Changing a nanobody at its interface with a DUF982 protein

The target was a DUF982 domain-containing protein from Frigidibacter, possibly a single domain of it: MADWIKAVRLADDHGGRGILSVRGPVQAEVLMSSDRWPGVEGQKMSEARRLNLFAITGLVADEVARNAFVAAAREGGLRIIES

The starting nanobody, numbered sequentially rather than by an antibody scheme, was: QVQLQESGGGLVQPGGSLRLSCAASGDVSSILVVGWYRQSPGKQRELVATISNLGSTNHVYSVKGRFTISRENAKNAWYLQMNSLKPEDTGVYYCHAVFFSESRSWGQGTQVTVSS

Structure prediction before any mutation:
Amino acid sequence: MADWIKAVRLADDHGGRGILSVRGPVQAEVLMSSDRWPGVEGQKMSEARRLNLFAITGLVADEVARNAFVAAAREGGLRIIES
Amino acid sequence: QVQLQESGGGLVQPGGSLRLSCAASGDVSSILVVGWYRQSPGKQRELVATISNLGSTNHVYSVKGRFTISRENAKNAWYLQMNSLKPEDTGVYYCHAVFFSESRSWGQGTQVTVSS
């Protein structure tokens, strides 16, 4: 299953968007590909999108995809609440 | 409900080529990623290649350079072009879709046999 045991909760301190809760790699990919994702695509975001698609298709463990997504969020200036 | 149907399998000699097709019925705009998987007798089903809704592709190492996943939006179809086929490529090939809703769909499979 692709859902993470512990959701990733994100705060955008600069955007005023409140708290986002991301429960798995499908939700992560949707968010990262949206206009709401901050900044331009950097190394961590590129890697996270790749690994999340791999987790969706079963090639890598869900935790690998989760860790990559956390790194991408930090690269984009988002703060992790309760990582 | 989206249903997937594979076609294009068959018997081919080593070094030969096949093109597998996966046709989808219904609204394919809800699909996030399509993958081709294969299963040899006595083994677990394994990923072969993926293509995302934005066109990004990935191929596993064992088929890189020989297989190419693609899609044709006008026909709601995805393809796996298989070149330089080897006996170890023998198996049942499945099309798999993951949706934005997080649901998943599998085709019924098409047999590929690479043998002298």
């Amino acid at each position: 299953m692709a859902d993470w045991i512990k959701a990733v909760r994100l705060a955008d301190d600069h955007g005023g968007r409140g708290i986002l809760s991301v429960r798995g790699p499908v939700q992560a990919e949707v968010l990262m590909s949206s206009d709401r994702w901050p900044g331009v695509e950097g190394q961590k975001m590129s890697e996270a999108r790749r690994l999340n698609l791999f987790a969706i298709t079963g090639l890598v463990a869900d935790e690998v995809a989760r860790n990559a997504f956390v790194a991408a969020a930090r690269e984009g200036g988002l703060r992790i609440i309760e990582s | 409900q989206v249903q997937l149907q594979e076609s294009g399998g068959g018997l081919v000699q080593p070094g030969g080529s096949l093109r597998l097709s996966c046709a989808a019925s219904g609204d394919v705009s809800s699909i996030l990623v399509v993958g081709w998987y294969r299963q040899s007798p006595g083994k677990q089903r394994e990923l072969v290649a993926t293509i995302s809704n934005l066109g990004s592709t990935n191929h596993v190492y064992s088929v890189k350079g020989r297989f190419t996943i693609s899609r044709e939006n006008a026909k709601n179809a995805w393809y796996l072009q298989m070149n330089s086929l080897k006996p170890e490529d023998t198996g049942v090939y499945y099309c798999h879709a993951v949706f934005f809703s997080e649901s998943r769909s599998w085709g019924q499979g098409t047999q590929v046999t690479v043998s002298s």

All structures were predicted, and each outcome came from comparing computed interfaces rather than from a measurement.

The first candidate changed the binder's CDR2 loop with Ser56Asn, Thr57Asn and Asn58Ala, and it scored far above the starting design. Ser56 had made no consistent contact, whereas Asn56 hydrogen-bonded to the target's Glu29 and Arg49 backbone and lay against its Arg49 and Leu53. The binder's Asn57 grazed that leucine, and Ala58 kept the contact with target Phe54. An amide can both donate and accept hydrogen bonds, which plausibly suited position 56, although the changes were not tested separately. All three entered the baseline.

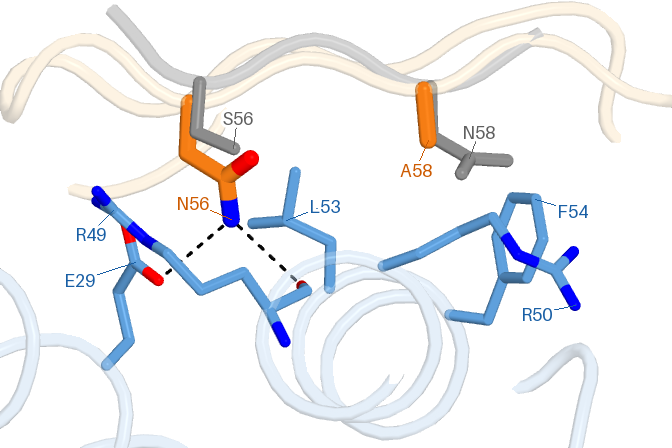
Ser56Asn and Asn58Ala near target Glu29, Arg49, Arg50, Leu53 and Phe54, with old side chains gray, new ones orange and target residues blue. In every panel, a dashed line is a polar contact in that particular model; the text goes by what most predictions agree on, which may be fewer bonds.

Next came Thr50Arg, Ser52Tyr and Asn56Arg, which left predicted binding far weaker. The model could not place this binder reliably. In the baseline, Thr50 sat against the target's Leu53, Phe54 and Thr57, while Ser52 and Asn56 hydrogen-bonded to target Glu29. Three much larger side chains may have crowded this close-fitting patch.

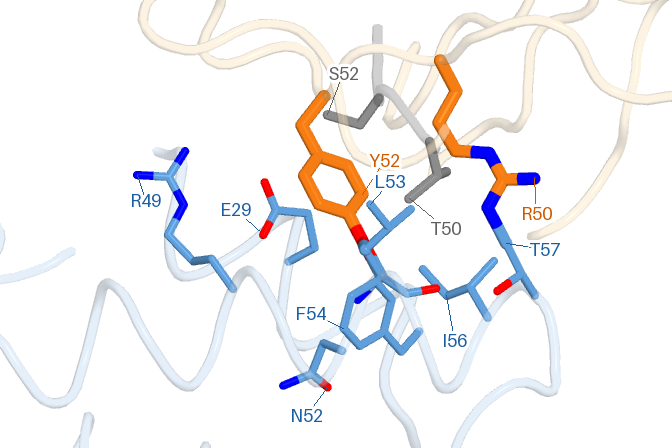
Ser52Tyr and Thr50Arg beside target Glu29, Leu53, Phe54 and Thr57.

With Leu32Pro in CDR1, Thr50Ser in CDR2 and Phe100Pro in CDR3, the third candidate scored about level with the baseline. The prolines only brushed the target's Val26, Glu29 and Val30, and Ser50 kept target Leu53 but lost Phe54 and Thr57. The binder's Tyr37 also lost its hydrogen bond to that threonine's backbone, while its Val98 gained target Val26. These mostly thinner contacts did not explain the tie, and the baseline was kept.

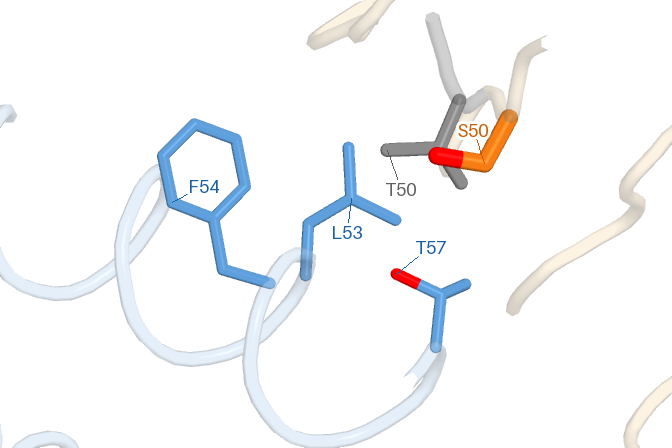
Thr50Ser with target Leu53, Phe54 and Thr57.

Predicted binding was weaker with Val33Ile, Ser52Leu and Asn56His. Ile33 touched the target's Leu53 and Ile56 just as valine had. Leu52 still rested against target Glu29 but could not hydrogen-bond through its side chain, and His56 kept none of the asparagine's contacts. The binder also shifted on the target. Losing both polar links to the glutamate was a likely cause.

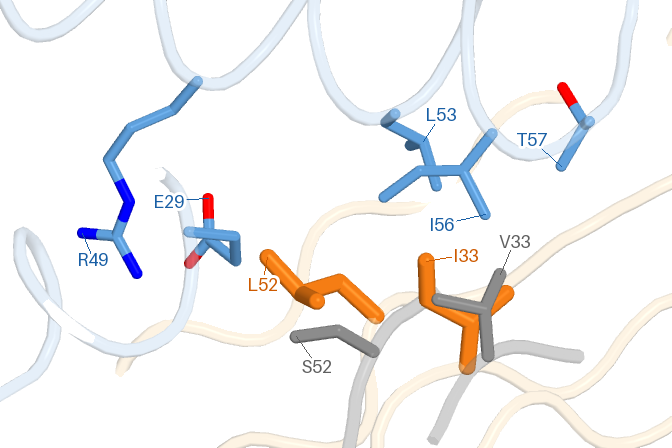
Val33Ile and Ser52Leu near target Glu29, Leu53 and Ile56.

Asn56Gln, made alone, scored below the baseline. Glutamine carries the same amide one carbon farther out, yet it lost the hydrogen bonds to the target's Glu29 and Arg49 backbone and only skimmed the surface. The binder's Ser52 lost its bond to Glu29 too. Position 56 therefore seemed to need the amide at the right distance.

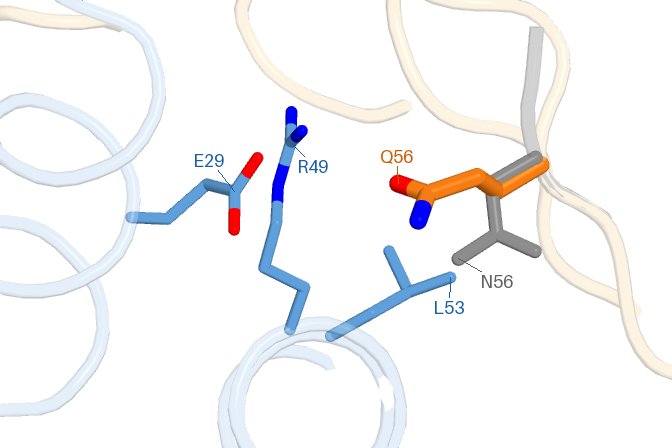
Asn56Gln beside target Glu29, Arg49 and Leu53.

Val33Leu, another single change, left predicted binding essentially unchanged. Leucine met the target's Leu53 and Ile56 as valine had, so this hydrophobic patch apparently had room for an extra carbon without rewarding it. Valine stayed.

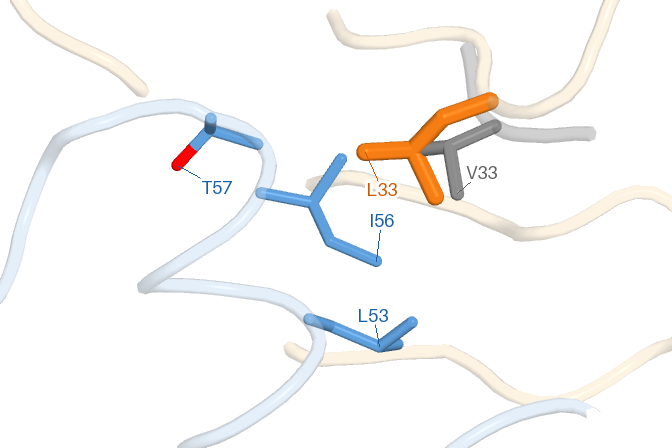
Val33Leu with target Leu53, Ile56 and Thr57.

The seventh candidate paired Ser52Asn with Glu102Lys and scored above the baseline. In CDR3, Glu102 had sat close to the target's Asp3, one negative charge near another, and Lys102 formed a salt bridge there instead. Where Ser52 had hydrogen-bonded only to target Glu29, Asn52 reached target Ser33 as well, although the binder's Asn56 gave up its own bond to the glutamate. Either change could have supplied the gain, and both were carried forward.

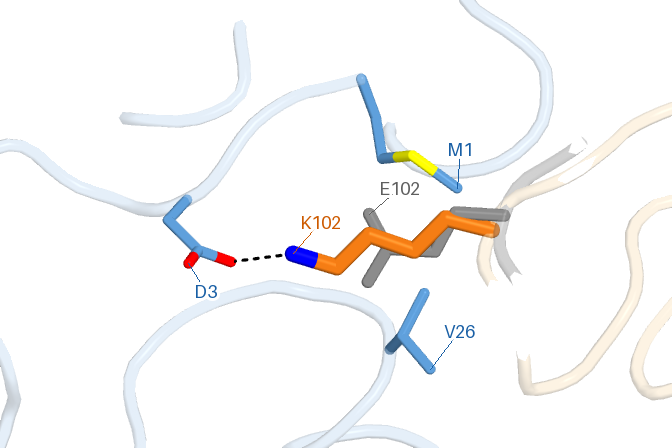
Glu102Lys near target Met1, Asp3 and Val26.

Leu32Glu with Asn57His fell far below this new baseline and yielded no trustworthy complex. The binder's Leu32 had lain against the target's Val26 and Glu29, so a glutamate there would have brought negative charge up to a hydrophobic side chain and another acid. That looked the likelier problem, since the binder's Asn57 had made only a glancing contact, but histidine could not be cleared.

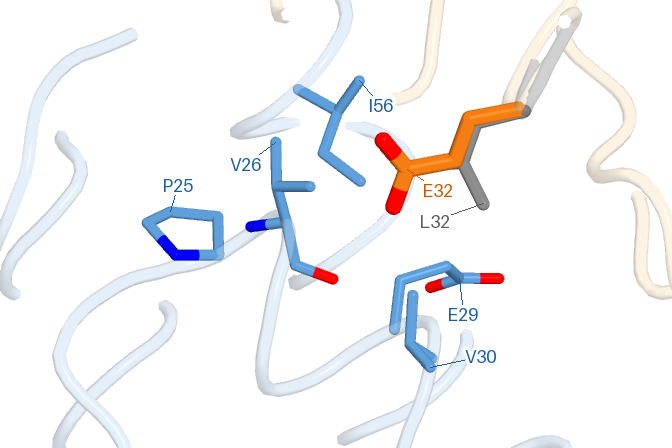
Leu32Glu among target Val26, Glu29, Val30 and Ile56.

Val33Tyr, Thr50Lys and Arg104Leu together made predicted binding much weaker, with no dependable placement of the binder. Val33 and Thr50 had covered the target's largely hydrophobic stretch from Leu53 to Thr57, where a bulky ring and a long charged chain probably fitted poorly. Leucine also could not replace the hydrogen bond from Arg104 to the backbone of target Ile56.

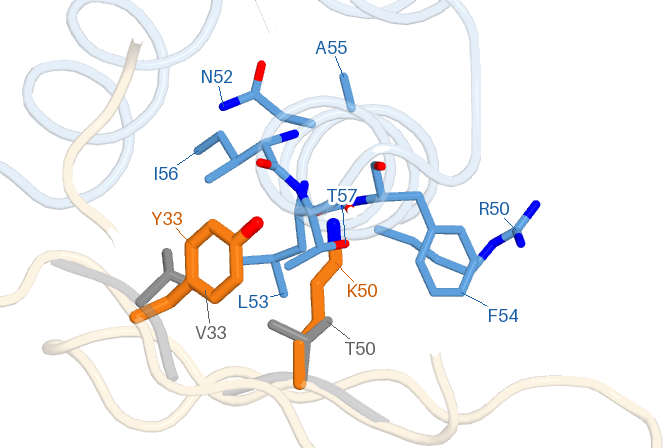
Thr50Lys and Val33Tyr against target Leu53, Phe54, Ile56 and Thr57.

The tenth candidate carried Leu32Gln, Asn56Asp and Phe100Leu, and it scored far below the baseline. Its position on the target was uncertain. Glutamine replaced a hydrophobic contact with target Val26, and leucine reduced the side chain that had met target Val30. Aspartate might have paired with the target's Arg49, but its Glu29 was also nearby and could have repelled the new charge.

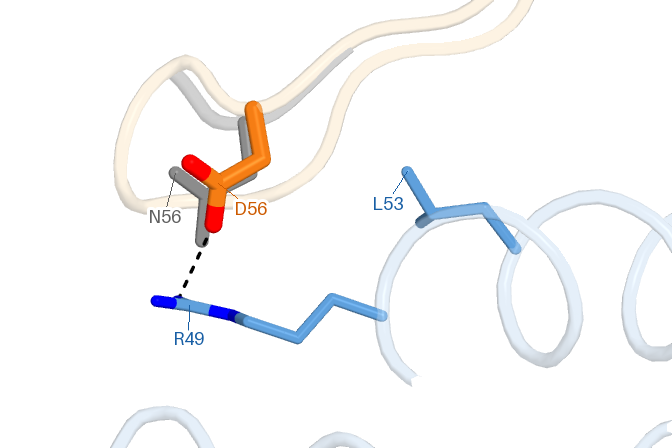
Asn56Asp near target Arg49 and Leu53.

Combining Val33Met, Leu54Ser and Ala58Ile also gave far weaker predicted binding. The original binder residues had touched the target's Ile56, Ser33 and Phe54, respectively. The new complex was too uncertain to read. A longer chain at 33 or a branched one at 58 might have crowded the target, but the loss could not be assigned to any one change.

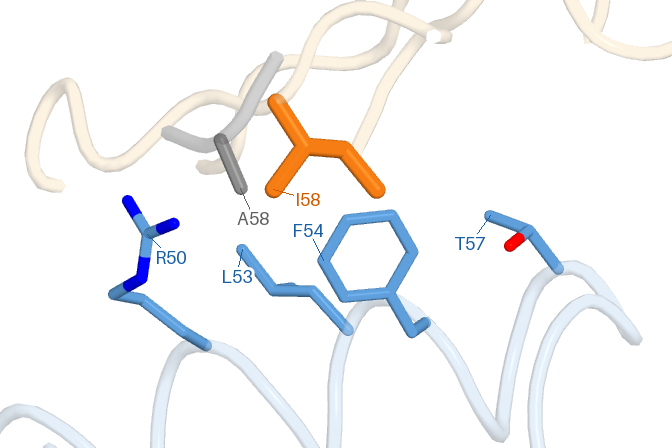
Ala58Ile with target Arg50, Leu53, Phe54 and Thr57.

Val33Ile, Thr50Glu and Asn52Ala put the next candidate far below the baseline. The binder settled in a shifted position, where Ile33 touched more of the target and Glu50 hydrogen-bonded to target Thr57. However, position 50 lost the target's Leu53 and Phe54, Ala52 lost the bonds to its Glu29 and Ser33, and the binder's Tyr37 lost its backbone bond. The new contacts apparently did not make up for those displaced.

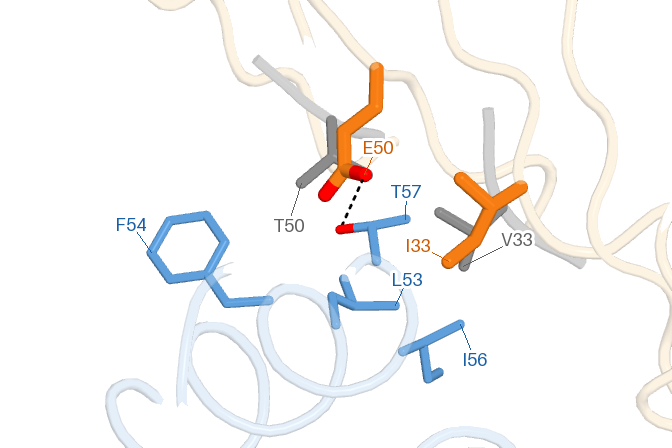
Thr50Glu and Val33Ile beside target Leu53, Phe54, Ile56 and Thr57.

Predicted binding dropped sharply with Leu32Gln, Asn57Asp and Phe100Val, and no reliable arrangement emerged. Both Leu32 and Phe100 had supplied hydrophobic surface to the target helix bearing Val26 and Val30. This was the second large loss involving Gln32, which cast suspicion on a polar residue there, though each time two other changes came with it.

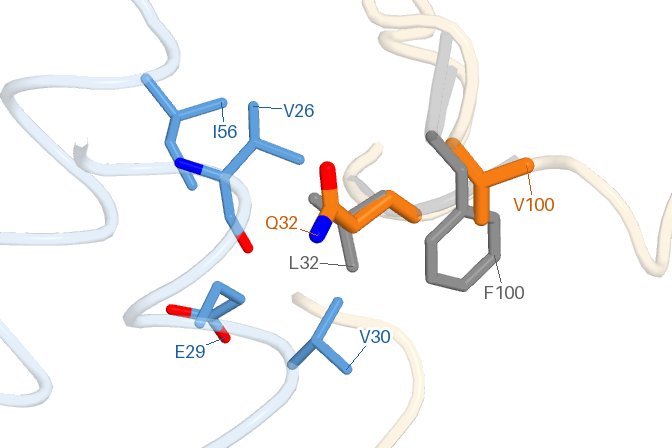
Leu32Gln and Phe100Val near target Val26, Glu29, Val30 and Ile56.

Leu54Ser on its own scored above the baseline and was kept. Leucine had rested against the target's Ser33, which the serine only grazed. Elsewhere, the binder's Leu32 gained target Ile56 and its Lys102 gained target Val26. A small polar residue may have suited this polar spot and let the binder settle more closely. The result also suggested that the eleventh candidate's loss had involved Val33Met, Ala58Ile or both.

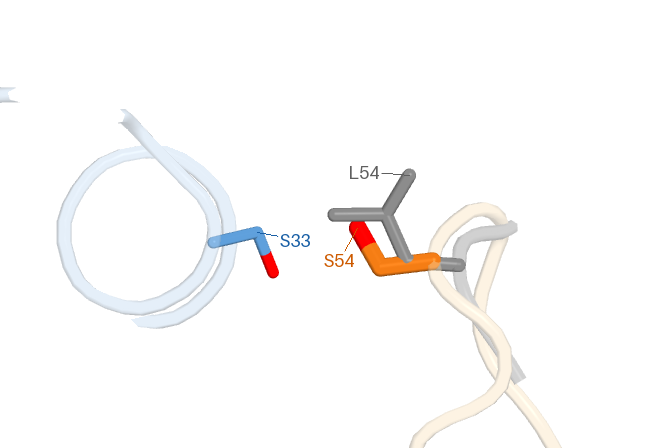
Leu54Ser next to target Ser33.

The fifteenth candidate, with Val33Ala, Asn52Val and Asn56Gly, had far weaker predicted binding than the updated baseline. The model found no convincing way to seat it. Alanine shortened the side chain that had met target Ile56, valine could not keep the hydrogen bonds to target Glu29 and Ser33, and glycine removed the side chain lying along target Arg49. Any of these could have mattered.

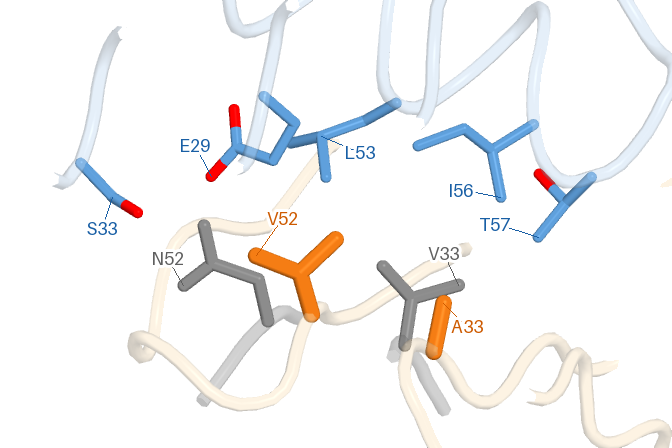
Asn52Val and Val33Ala with target Glu29, Ser33, Leu53 and Ile56.

Leu32Trp with Val33Leu scored far below the baseline, again without a credible complex. Val33Leu had been neutral in an earlier background, so tryptophan was the likelier cause. The binder's Leu32 fitted among the target's Val26, Glu29 and Ile56, a space that may have been too tight for a double ring.

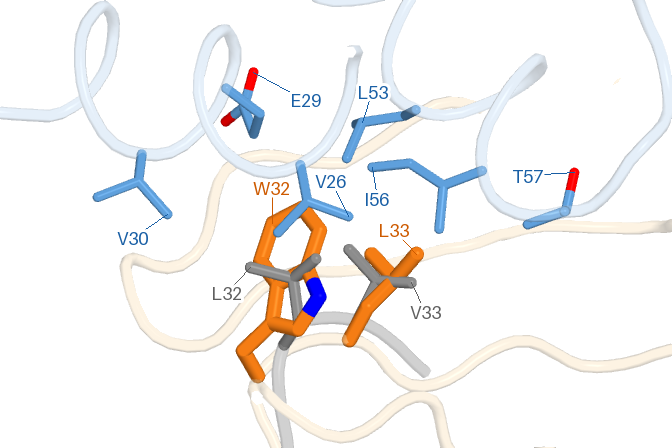
Leu32Trp and Val33Leu near target Val26, Glu29, Leu53 and Ile56.

Asn56Ser and Arg104Val weakened predicted binding greatly. Ser56 only brushed the target's Arg49 and Leu53, where asparagine had lain against the arginine. Val104 made no lasting contact, so the hydrogen bond to the backbone of target Ile56 disappeared. The two losses could not be weighed separately.

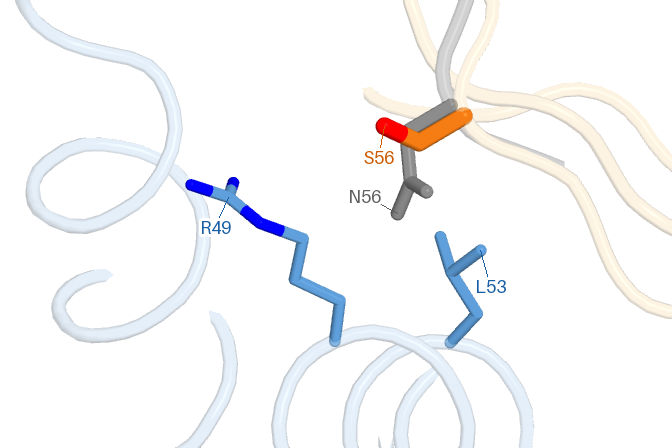
Asn56Ser beside target Arg49 and Leu53.

For Phe100Leu with Arg104Lys, predicted binding was about the same, and the baseline stood. Leu100 lightly touched the target's Val26 and Val30, whereas phenylalanine had sat against Val30. Lys104 lost the bond to the backbone of target Ile56, so that bond seemed dispensable here. The preceding loss may instead have come from position 56, or from giving up a long, positive side chain at 104.

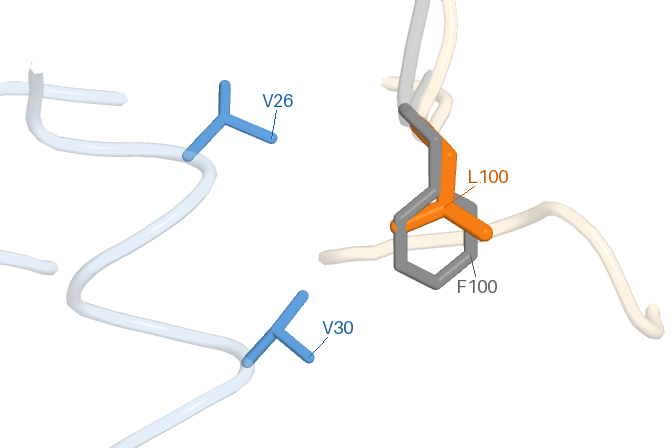
Phe100Leu with target Val26 and Val30.

Leu32Ile, Ser54Gly and Val98Ala scored far below the baseline and left the binder's placement unresolved. Both Leu32 and Val98 had contacted target Ile56, so moving the branch point of one and shortening the other may have loosened that packing. Glycine could also have made CDR2 more flexible.

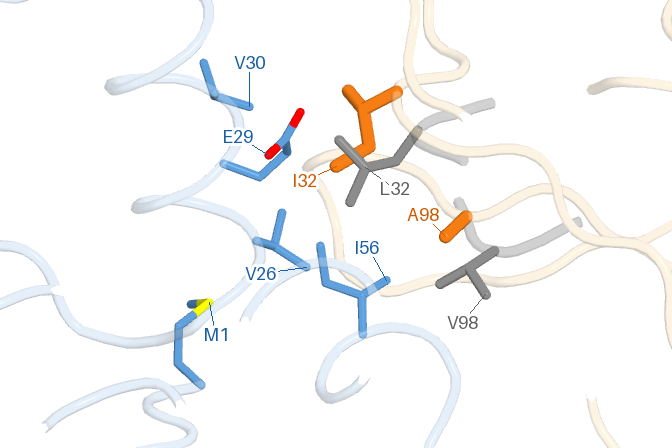
Leu32Ile and Val98Ala near target Val26, Glu29, Val30 and Ile56.

The best design overall was the fourteenth candidate, which carried Ser52Asn, Leu54Ser, Ser56Asn, Thr57Asn, Asn58Ala and Glu102Lys. Its interface was modelled with confidence, and its predicted binding was far stronger than that of the starting nanobody.

Its sequence was: QVQLQESGGGLVQPGGSLRLSCAASGDVSSILVVGWYRQSPGKQRELVATINNSGNNAHVYSVKGRFTISRENAKNAWYLQMNSLKPEDTGVYYCHAVFFSKSRSWGQGTQVTVSS

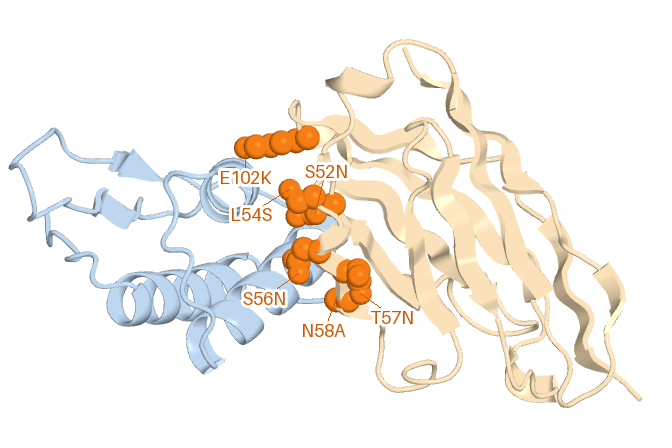
The whole final complex, with the target pale blue, the binder pale orange and the side chains that differ from the start as orange spheres.

Against this target, the predictions favored compact, uncharged side chains over the helix bearing Leu53, Phe54, Ile56 and Thr57. The binder's Val33, Thr50, Ala58 and Val98 covered it, together with framework Leu47 and a hydrogen bond from framework Tyr37. Binder Leu32 spanned the target's Val26 and Ile56, while Phe100 met its Val30. Leucine was tolerated at binder positions 33 and 100, and lysine at 104.

Around this core, the predictions favored short polar residues in CDR2: Asn52 for the target's Glu29 and Ser33, Asn56 beside its Arg49, and serine rather than leucine at binder position 54. They also favored the design with Lys102 opposite target Asp3. Designs to avoid were those with charge at binder position 50, acidic, polar or very bulky residues at 32, no hydrogen-bonding side chain at 52, or a replacement for Asn56. Most of these warnings came from grouped changes, so they were less certain than the single-change results at 33, 54 and 56.